Researcher: The target is the ribosomal processing cysteine protease Prp from Vagococcus.

Target sequence: MIDVAFTHNKQHQIVAFEMSGHAGSGPCGYDIVCAACSALSINTVNSISQLANFDLIVEVDDGYLFATLPEDITKEQLKISQILLSSLLIGLDEIEKEYSQFIQVTKN

Starting minibinder: SNGSSEMLELDVEDEDGNSLMVFVQREENGEIWVAVIDSNGKLLLLEEVEDEELKERLDELFDMSEEEAEEAMEELLPEVMAQ

The two are predicted to dock like this:
């Protein structure tokens, strides 16, 4: 199971996401779903760096990714990050709708 | 079914020159799966390939060099996207 969790603040803004799941041991189709989810997540991290001009605080391990907003971002940087993080959430929700046996998205 | 599988990660361009990332996975049971992601991180396709002729052509990519497989995928891309 690929587990994805988005963390929101009291203003309903996305402040972090966490993704976990090991490729290589799932049923047919699991590994390519893992690859797609990883690619979308990494693209979002990179796009925030390039388009919002700040880096998420990222922790990576085998089968694990965690990313969170740093404290010192401007209102404009926050706005751009919310668009890109929301785009990620939309993409992962669409994968979950079709492949709910492989992925679960939780919104906290 | 389960088991080991092979995955290709290919960087290609569509007819309009847009960069795409294409994953092709070959499962031990003979299933072939495709994912296509655009340069904006949008998932354009994620499904099993059902057409047997297309499956055979995609299977051939695993016997190519990465550069050869990318060129071949660029030619296959319209059929992949049309399924």
């Amino acid at each position: 199971m690929i587990d994805v969790a988005f963390t929101h603040n009291k203003q309903h803004q996305i402040v972090a996401f966490e993704m976990s799941g090991h490729a290589g041991s799932g049923p047919c189709g699991y590994d390519i779903v893992c690859a797609a989810c990883s690619a979308l997540s990494i693209n979002t991290v990179n796009s925030i760096s390039q388009l919002a001009n700040f880096d998420l605080i990222v922790e990576v391990d085998d089968g694990y990714l965690f990313a969170t907003l740093p404290e010192d971002i401007t209102k404009e940087q926050l706005k751009i990050s919310q668009i890109l993080l929301s785009s990620l959430l939309i993409g992962l929700d669409e994968i979950e709708k079709e492949y709910s046996q492989f992925i679960q998205v939780t919104k906290n | 079914s389960n088991g080991s599988s092979e995955m290709l990660e290919l960087d290609v361009e569509d007819e309009d020159g847009n960069s795409l990332m294409v994953f092709v996975q070959r499962e031990e049971n003979g299933e072939i799966w495709v994912a296509v992601i655009d340069s904006n991180g949008k998932l354009l396709l994620l499904e099993e390939v059902e057409d047997e002729e297309l499956k055979e052509r995609l299977d051939e990519l695993f016997d190519m060099s990465e550069e050869e497989a990318e060129e071949a995928m660029e030619e296959l891309l319209p059929e992949v996207m049309a399924q």

Modeller: Every structure and every effect on binding described here is computed, not measured.

Researcher: What happens with tyrosine in place of the binder's Glu27, aspartate in place of Glu47 and lysine in place of Glu50?

Modeller: The modelled interface deteriorates, and the binder has no reliable placement. Glu27, on its second strand, originally rests against target Cys28 and hydrogen-bonds to the backbone of Gly29, both in a loop. Binder Glu47 only grazes target Tyr99, and Glu50 makes no lasting contact. Position 27 is the natural suspect, though the swaps come together. The starting sequence remains the working design.

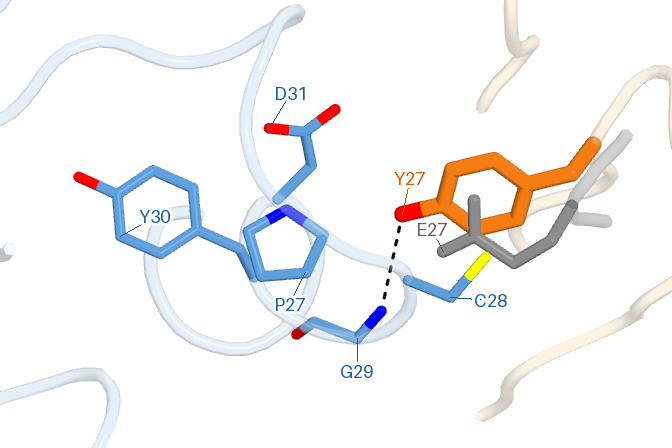
Tyrosine in place of binder Glu27 near target Cys28, Gly29 and Asp31, with the old side chain gray, the new one orange and target residues blue. Dashes in these pictures mark polar contacts in a single prediction; some don't hold up in repeat predictions, and the text doesn't count them.

Researcher: And arginine in place of Met7, on the binder's first strand?

Modeller: The modelled interface holds level. Methionine lies against Asp31, Ile32 and Ala35 on a target helix, whereas arginine keeps only Ala35. Binder Asn29 meanwhile reaches target Cys28, which may offset the loss. Met7 stays.

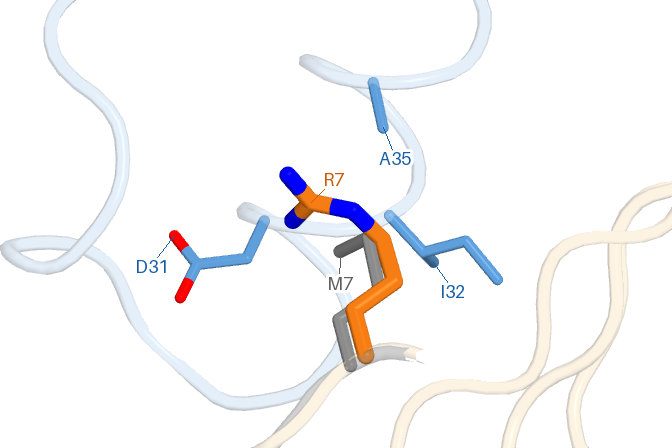
Arginine in place of binder Met7, with target Asp31, Ile32 and Ala35.

Researcher: What about isoleucine in place of Val12, aspartate in place of Asn40 and aspartate in place of Glu47?

Modeller: Together they improve the modelled interface, and all three enter the working design. In a binder loop, Asp40 forms a hydrogen bond involving backbone with target Asn43, which asparagine only brushed. Position 12 makes no steady contact either way. Asp47 sits near the like charge of target Glu98, hardly an obvious benefit. The hydrogen bond may help, but no swap can be credited separately.

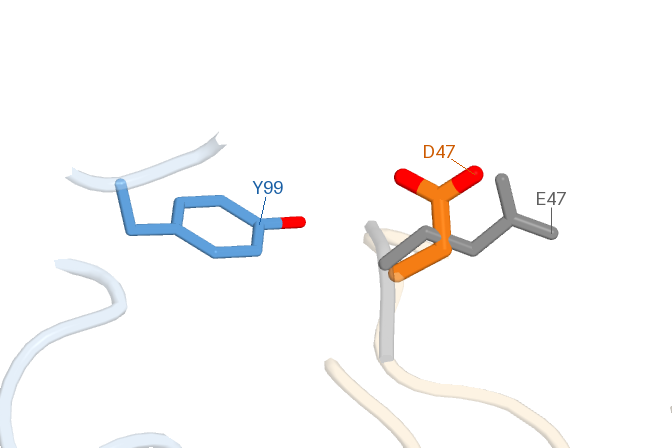
Aspartate in place of binder Glu47, with target Tyr99.

Researcher: How does tyrosine in place of Glu27 fare by itself?

Modeller: The modelled interface deteriorates sharply, with no trustworthy pose. In this setting, the bulky ring apparently cannot stand in for the flexible glutamate against target Cys28 and Gly29. Glu27 is retained.

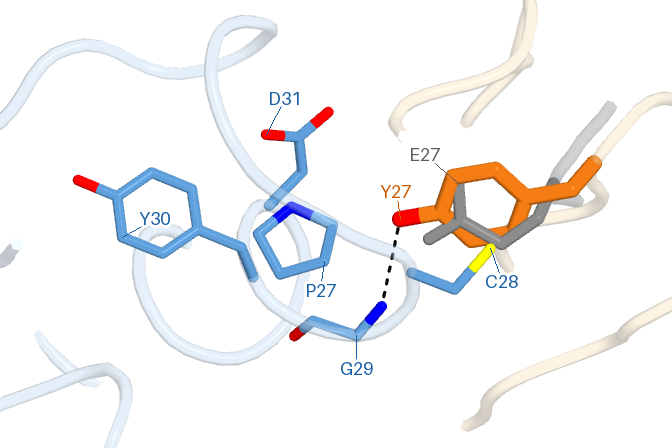
Tyrosine in place of binder Glu27, beside the target stretch from Pro27 to Asp31.

Researcher: And methionine in place of Glu27?

Modeller: This also brings a large deterioration, and the binder's position becomes uncertain. Methionine is flexible and roughly as long as glutamate but a poor hydrogen-bond partner. That suggests the polar link to target Gly29 matters, so the working design keeps glutamate.

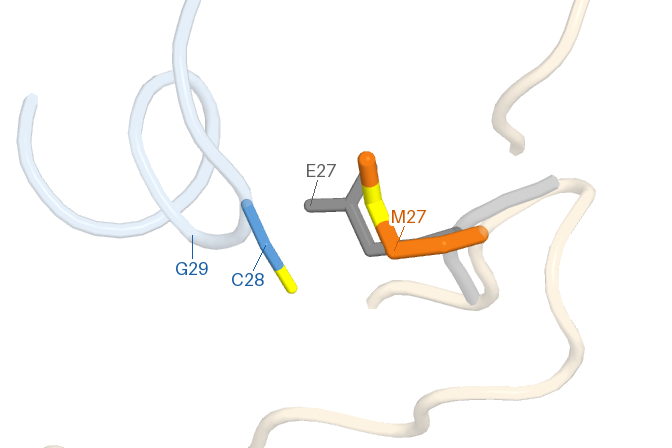
Methionine in place of binder Met's predecessor Glu27, with target Cys28 and Gly29.

Researcher: What does leucine in place of Met21 do?

Modeller: It improves the modelled interface and is carried forward. Both side chains, on the binder's second strand, only skim target Ala39. The new contact appears elsewhere, between binder Leu43 and target Leu40. The branched, less flexible leucine may settle the neighbouring hydrophobic residues, an indirect effect.

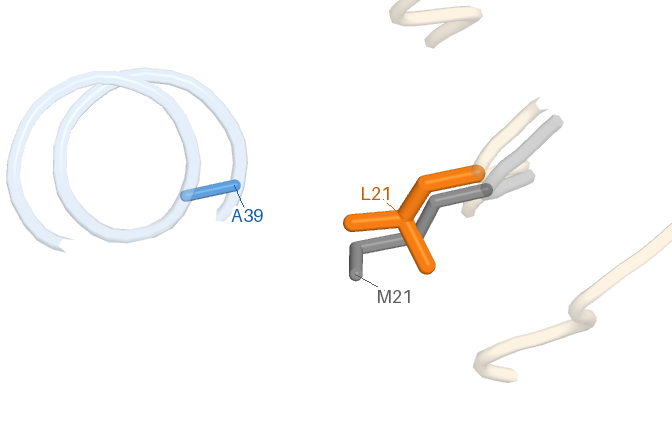
Leucine in place of binder Met21, with target Ala39.

Researcher: Suppose we have histidine in place of Phe23, lysine in place of Glu27, phenylalanine in place of Val34 and glycine in place of Leu43?

Modeller: The modelled interface deteriorates greatly, leaving no dependable pose, and none is kept. Binder Phe23 normally covers target Ile32, Ala35 and Ala39, while Leu43 meets target Leu40 and Ile95. Histidine is more polar and glycine has no side chain, so both probably serve this nonpolar surface poorly. The variant also reverses the charge at 27 and enlarges Val34, which scarcely reaches target Ile32, so the cause cannot be singled out.

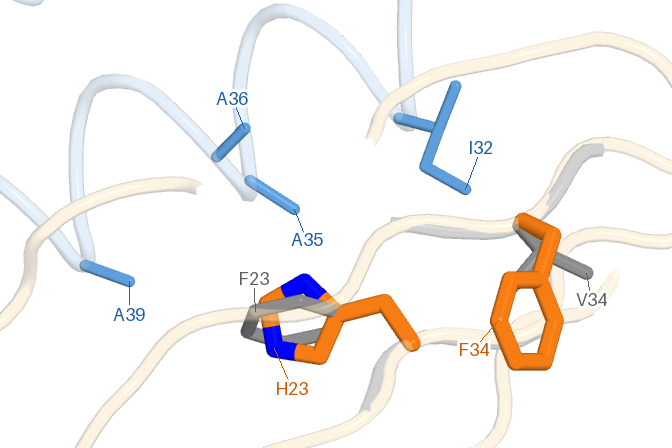
Histidine in place of binder Phe23 and phenylalanine in place of Val34, overlaid on the earlier pose with target Ile32, Ala35, Ala36 and Ala39.

Researcher: What about arginine in place of Gln25?

Modeller: The modelled interface is essentially unchanged. On the second strand, arginine preserves glutamine's contact with target Ile32 and adds packing and a salt bridge with Asp31. However, binder Met7 loses target Ala35, perhaps cancelling the gain. Gln25 stays.

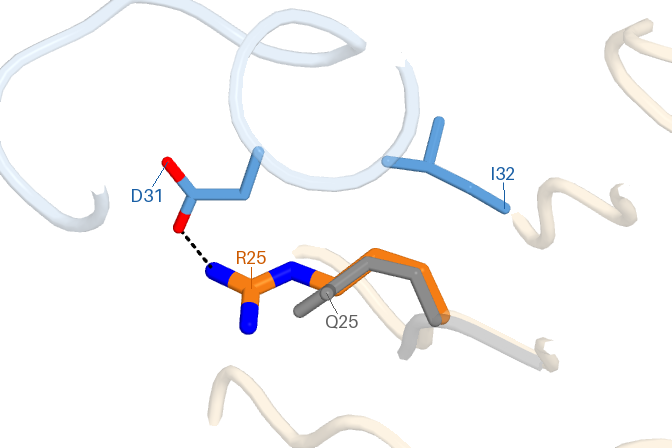
Arginine in place of binder Gln25, with target Asp31 and Ile32.

Researcher: With Leu21 present, what does tyrosine in place of Glu27 do?

Modeller: The modelled interface deteriorates, though this time there is a pose to inspect. Tyrosine keeps the contact with target Cys28 and the hydrogen bond to Gly29. Binder Trp33 gains Cys28, and Gln25 trades its packing against target Ile32 for a hydrogen bond to that residue's backbone. These shifts do not clearly explain the decline. The swap is left out.

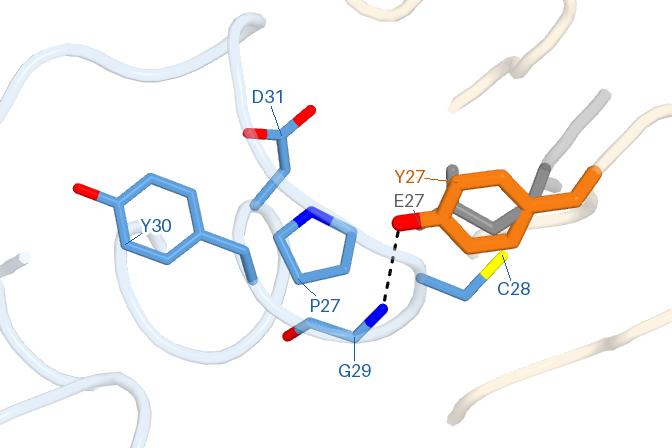
Tyrosine in place of binder Glu27, with target Cys28, Gly29 and their neighbours.

Researcher: Take leucine in place of Glu31, threonine in place of Ile37, threonine in place of Ser39 and phenylalanine in place of Leu43. What follows?

Modeller: A severe deterioration of the modelled interface, with no settled placement. In the working design, which stands, binder Glu31 touches target Cys28 and Ser39 brushes target Asn43. Binder Ile37 and Leu43 both lean on target Leu40, and Leu43 also on Ile95. Threonine offers less nonpolar surface than isoleucine, and phenylalanine may crowd the site, but neither is tested alone.

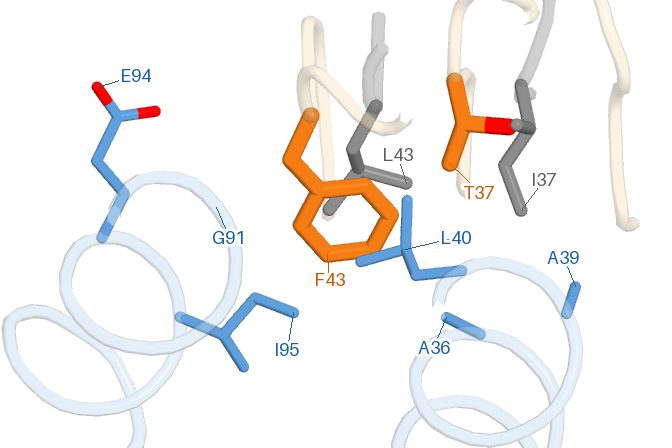
Phenylalanine in place of binder Leu43 and threonine in place of Ile37, near target Ala36, Leu40 and Ile95.

Researcher: And alanine in place of Ser5?

Modeller: It makes no appreciable difference to the modelled interface. Without the hydroxyl, this loop residue loses its hydrogen bond to target Asp31, while binder Trp33 picks up target Cys28. The bond seems dispensable, although the working design retains serine.

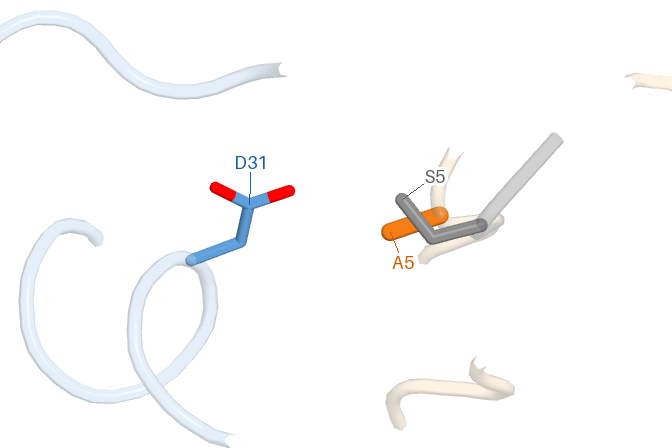
Alanine in place of binder Ser5, with target Asp31.

Researcher: What about arginine in place of Gln25, tyrosine in place of Glu27, serine in place of Asp38 and isoleucine in place of Leu77?

Modeller: The modelled interface improves, and this becomes the working design. Arg25 keeps target Ile32 and forms its salt bridge with Asp31. Tyr27 lies along target Cys28, Gly29 and Asp31, hydrogen-bonding to both the Gly29 backbone and Asp31. Binder Trp33 gains target Cys28, and Ile37 contacts target Ala36. Positions 38 and 77 have no steady contacts before or after. Since neither Arg25 nor Tyr27 helps alone, they may cooperate around Asp31, though the other swaps could contribute indirectly.

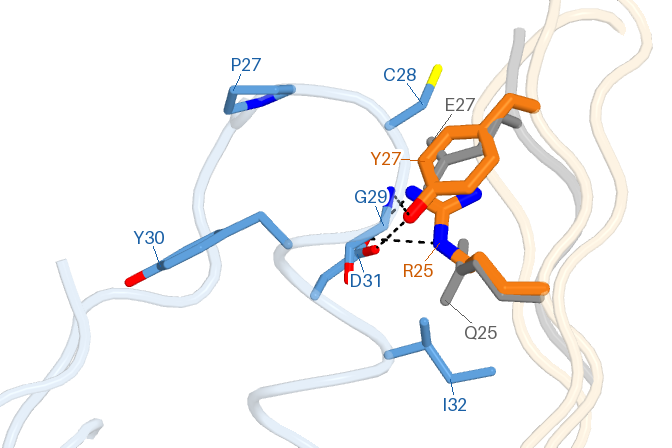
Tyrosine in place of binder Glu27 and arginine in place of Gln25, with target Cys28, Gly29, Asp31 and Ile32.

Researcher: How about lysine in place of Phe23, alanine in place of Arg25, aspartate in place of Ser39 and alanine in place of Leu43?

Modeller: These make the modelled interface deteriorate and are discarded. Lys23 still reaches target Ile32 and Ala35 but misses Ala39. Ala25 keeps Ile32 without the Asp31 salt bridge, and Ala43 hardly reaches target Leu40 and Ile95. Asp39 preserves serine's backbone hydrogen bond with target Asn43. New contacts, including binder Gly3 with target Gly26, Ser5 with Asp31 and Leu46 with Ala36, apparently fail to compensate.

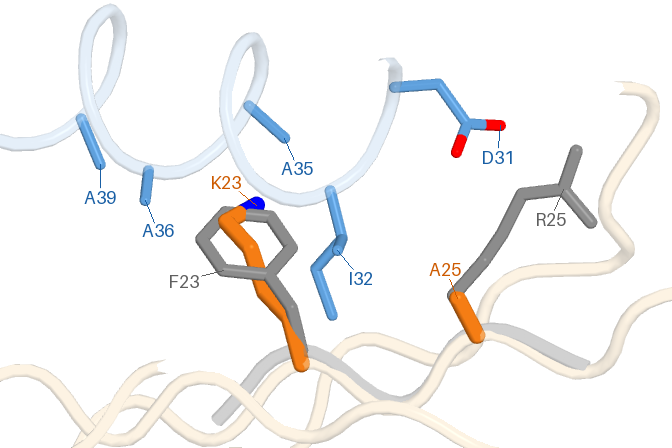
Lysine in place of binder Phe23 and alanine in place of Arg25, with target Asp31, Ile32, Ala35 and Ala39.

Researcher: And lysine in place of Glu50 alone?

Modeller: The modelled interface stays much the same. Neither residue at this loop position makes lasting contact with the target, which probably explains why reversing the charge matters so little. Glu50 remains.

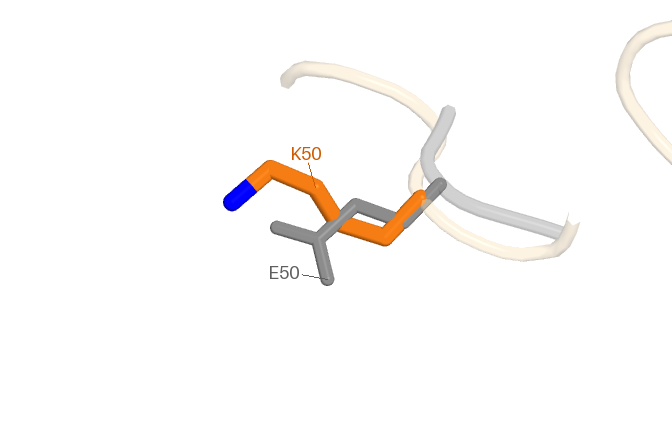
Lysine in place of binder Glu50, with no target residue near enough to draw.

Researcher: What does tyrosine in place of Phe23 give?

Modeller: A deterioration in the modelled interface. The ring still meets target Ile32 and Ala35 but loses Ala39. The only added group is a hydroxyl, which probably fits this nonpolar helix face poorly. Phenylalanine is kept.

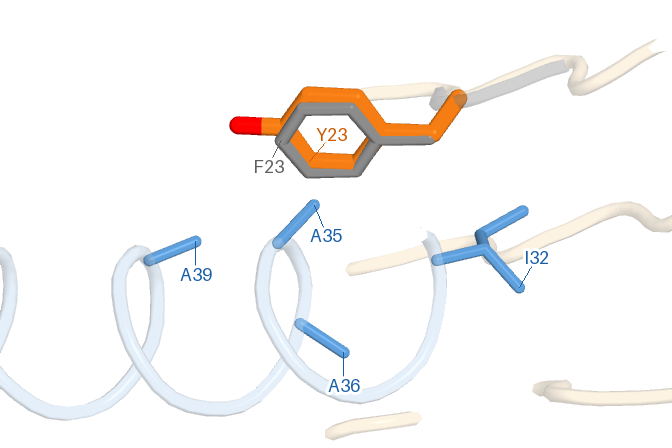
Tyrosine in place of binder Phe23, with target Ile32, Ala35, Ala36 and Ala39.

Researcher: What about valine in place of Phe23, valine in place of Ile37 and isoleucine in place of Leu46?

Modeller: The modelled interface deteriorates markedly, with no credible pose, so none is adopted. The valines shorten side chains that reach the target helix, Phe23 at Ile32, Ala35 and Ala39, and Ile37 at Ala36. Leu46, on the fourth strand, normally nestles against target Ile32, Val33 and Tyr99, with a backbone hydrogen bond to Tyr99, and isoleucine branches differently. All the replacements are hydrophobic, so size and shape evidently matter too.

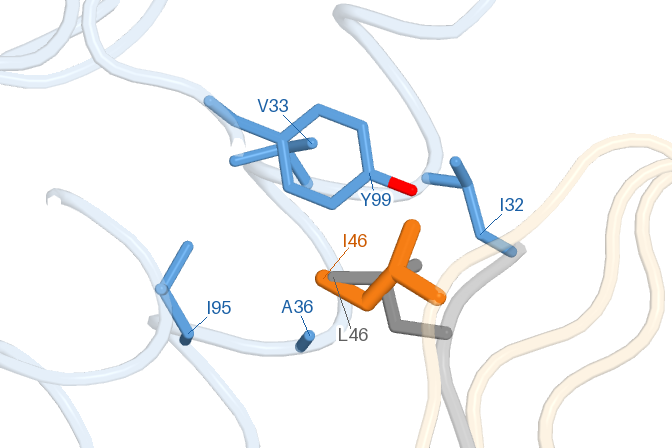
Isoleucine in place of binder Leu46, with target Ile32, Val33, Ile95 and Tyr99.

Researcher: And glutamine in place of Arg25, glutamate in place of Tyr27 and aspartate in place of Ser38?

Modeller: Restoring these original residues makes the modelled interface deteriorate. Positions 25 and 27 both lose target Asp31, though Gln25 keeps Ile32, and Glu27 keeps Cys28 and the Gly29 hydrogen bond. Binder Ile37 loses target Ala36, while Ser5 regains Asp31. Position 38 still makes no steady contact. Ile77 is present throughout, so the result supports keeping Arg25, Tyr27 and Ser38 as a group.

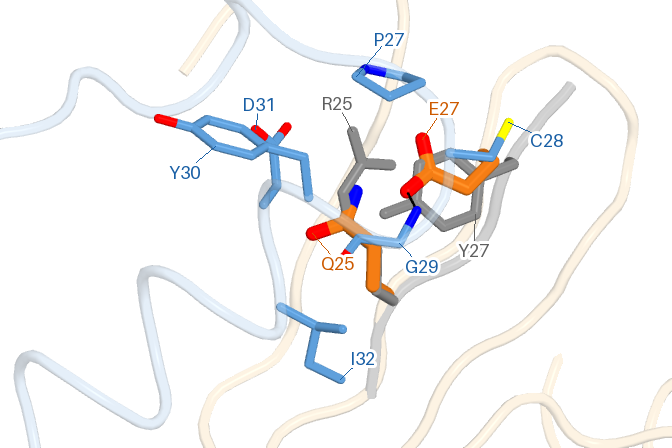
Glutamate in place of binder Tyr27 and glutamine in place of Arg25, with target Cys28, Gly29, Asp31 and Ile32.

Researcher: What happens with leucine in place of Phe23, asparagine in place of Tyr27, glutamine in place of Ala35 and histidine in place of Leu43?

Modeller: The modelled interface deteriorates steeply, and no pose is convincing. The side chains at 23 and 27 shrink, probably losing reach. Binder Ala35 sits against target Ile32, where glutamine may lack room, and histidine brings polarity to target Leu40 and Ile95. Any of these could contribute, and the working design is unchanged.

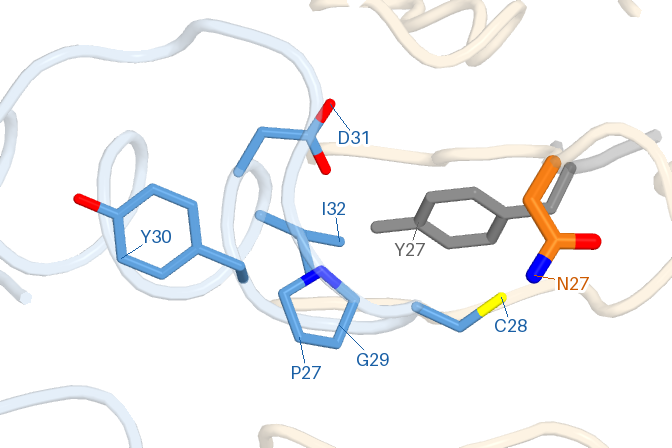
Asparagine in place of binder Tyr27, overlaid on the earlier pose with target Pro27 through Ile32.

Researcher: And leucine in place of Phe23, lysine in place of Tyr27, glutamine in place of Glu31 and leucine in place of Gly41?

Modeller: The deterioration in the modelled interface is large, with the binder's placement unresolved. The rings at 23 and 27 disappear, and binder Glu31 loses its charge beside target Cys28. Leucine adds bulk where Gly41, in a loop, just brushes target Leu40 and Asn43. Their separate effects are unknown, and none is kept.

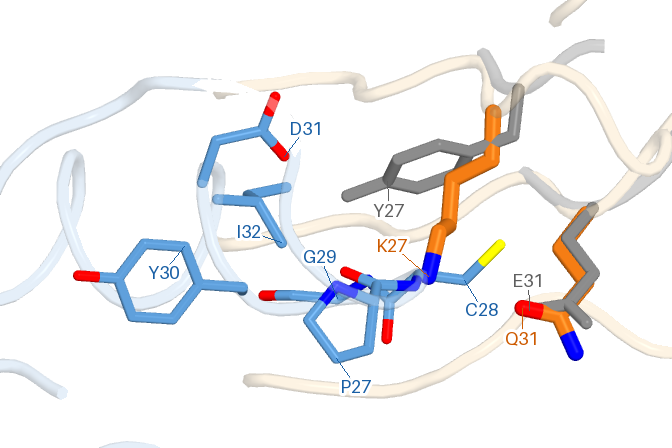
Lysine in place of binder Tyr27 and glutamine in place of Glu31, overlaid on the earlier pose with target Pro27 through Ile32.

Researcher: Which design comes out best overall?

Modeller: The working design carrying Ile12, Leu21, Arg25, Tyr27, Ser38, Asp40, Asp47 and Ile77. Its modelled interface is confidently predicted and greatly improved over the start.

Its sequence: SNGSSEMLELDIEDEDGNSLLVFVRRYENGEIWVAVISSDGKLLLLDEVEDEELKERLDELFDMSEEEAEEAMEELIPEVMAQ

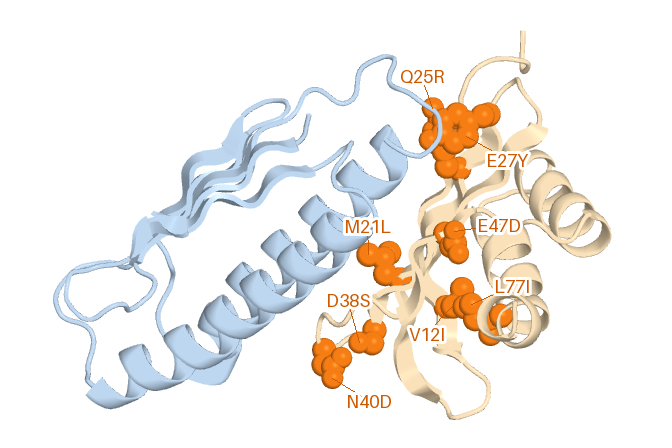
The whole final complex, with the target pale blue, the binder pale orange and side chains that differ from the start as orange spheres.

Researcher: What does this target want from a binder?

Modeller: The predictions favor well-fitted nonpolar side chains across its helical surface. Binder Phe23 covers target Ile32, Ala35 and Ala39, with Met7 and the small Ala35 also meeting Ile32. Binder Ile37 reaches target Ala36, Leu43 meets Leu40 and Ile95, and Trp33 and Leu46 link Ile32 to Tyr99. Beside that surface, leucine is preferred to methionine at 21.

Around target Cys28, Gly29 and Asp31, they favor Arg25 and Tyr27 together, supplying a salt bridge, hydrogen bonds and packing, in a design that also carries Ser38. They disfavor tyrosine at 27 without that company, methionine at 27 and an added hydroxyl at 23. Combinations that shrink the hydrophobic side chains or make them polar also fare poorly, whereas alanine at 5 and lysine at 50 are tolerated.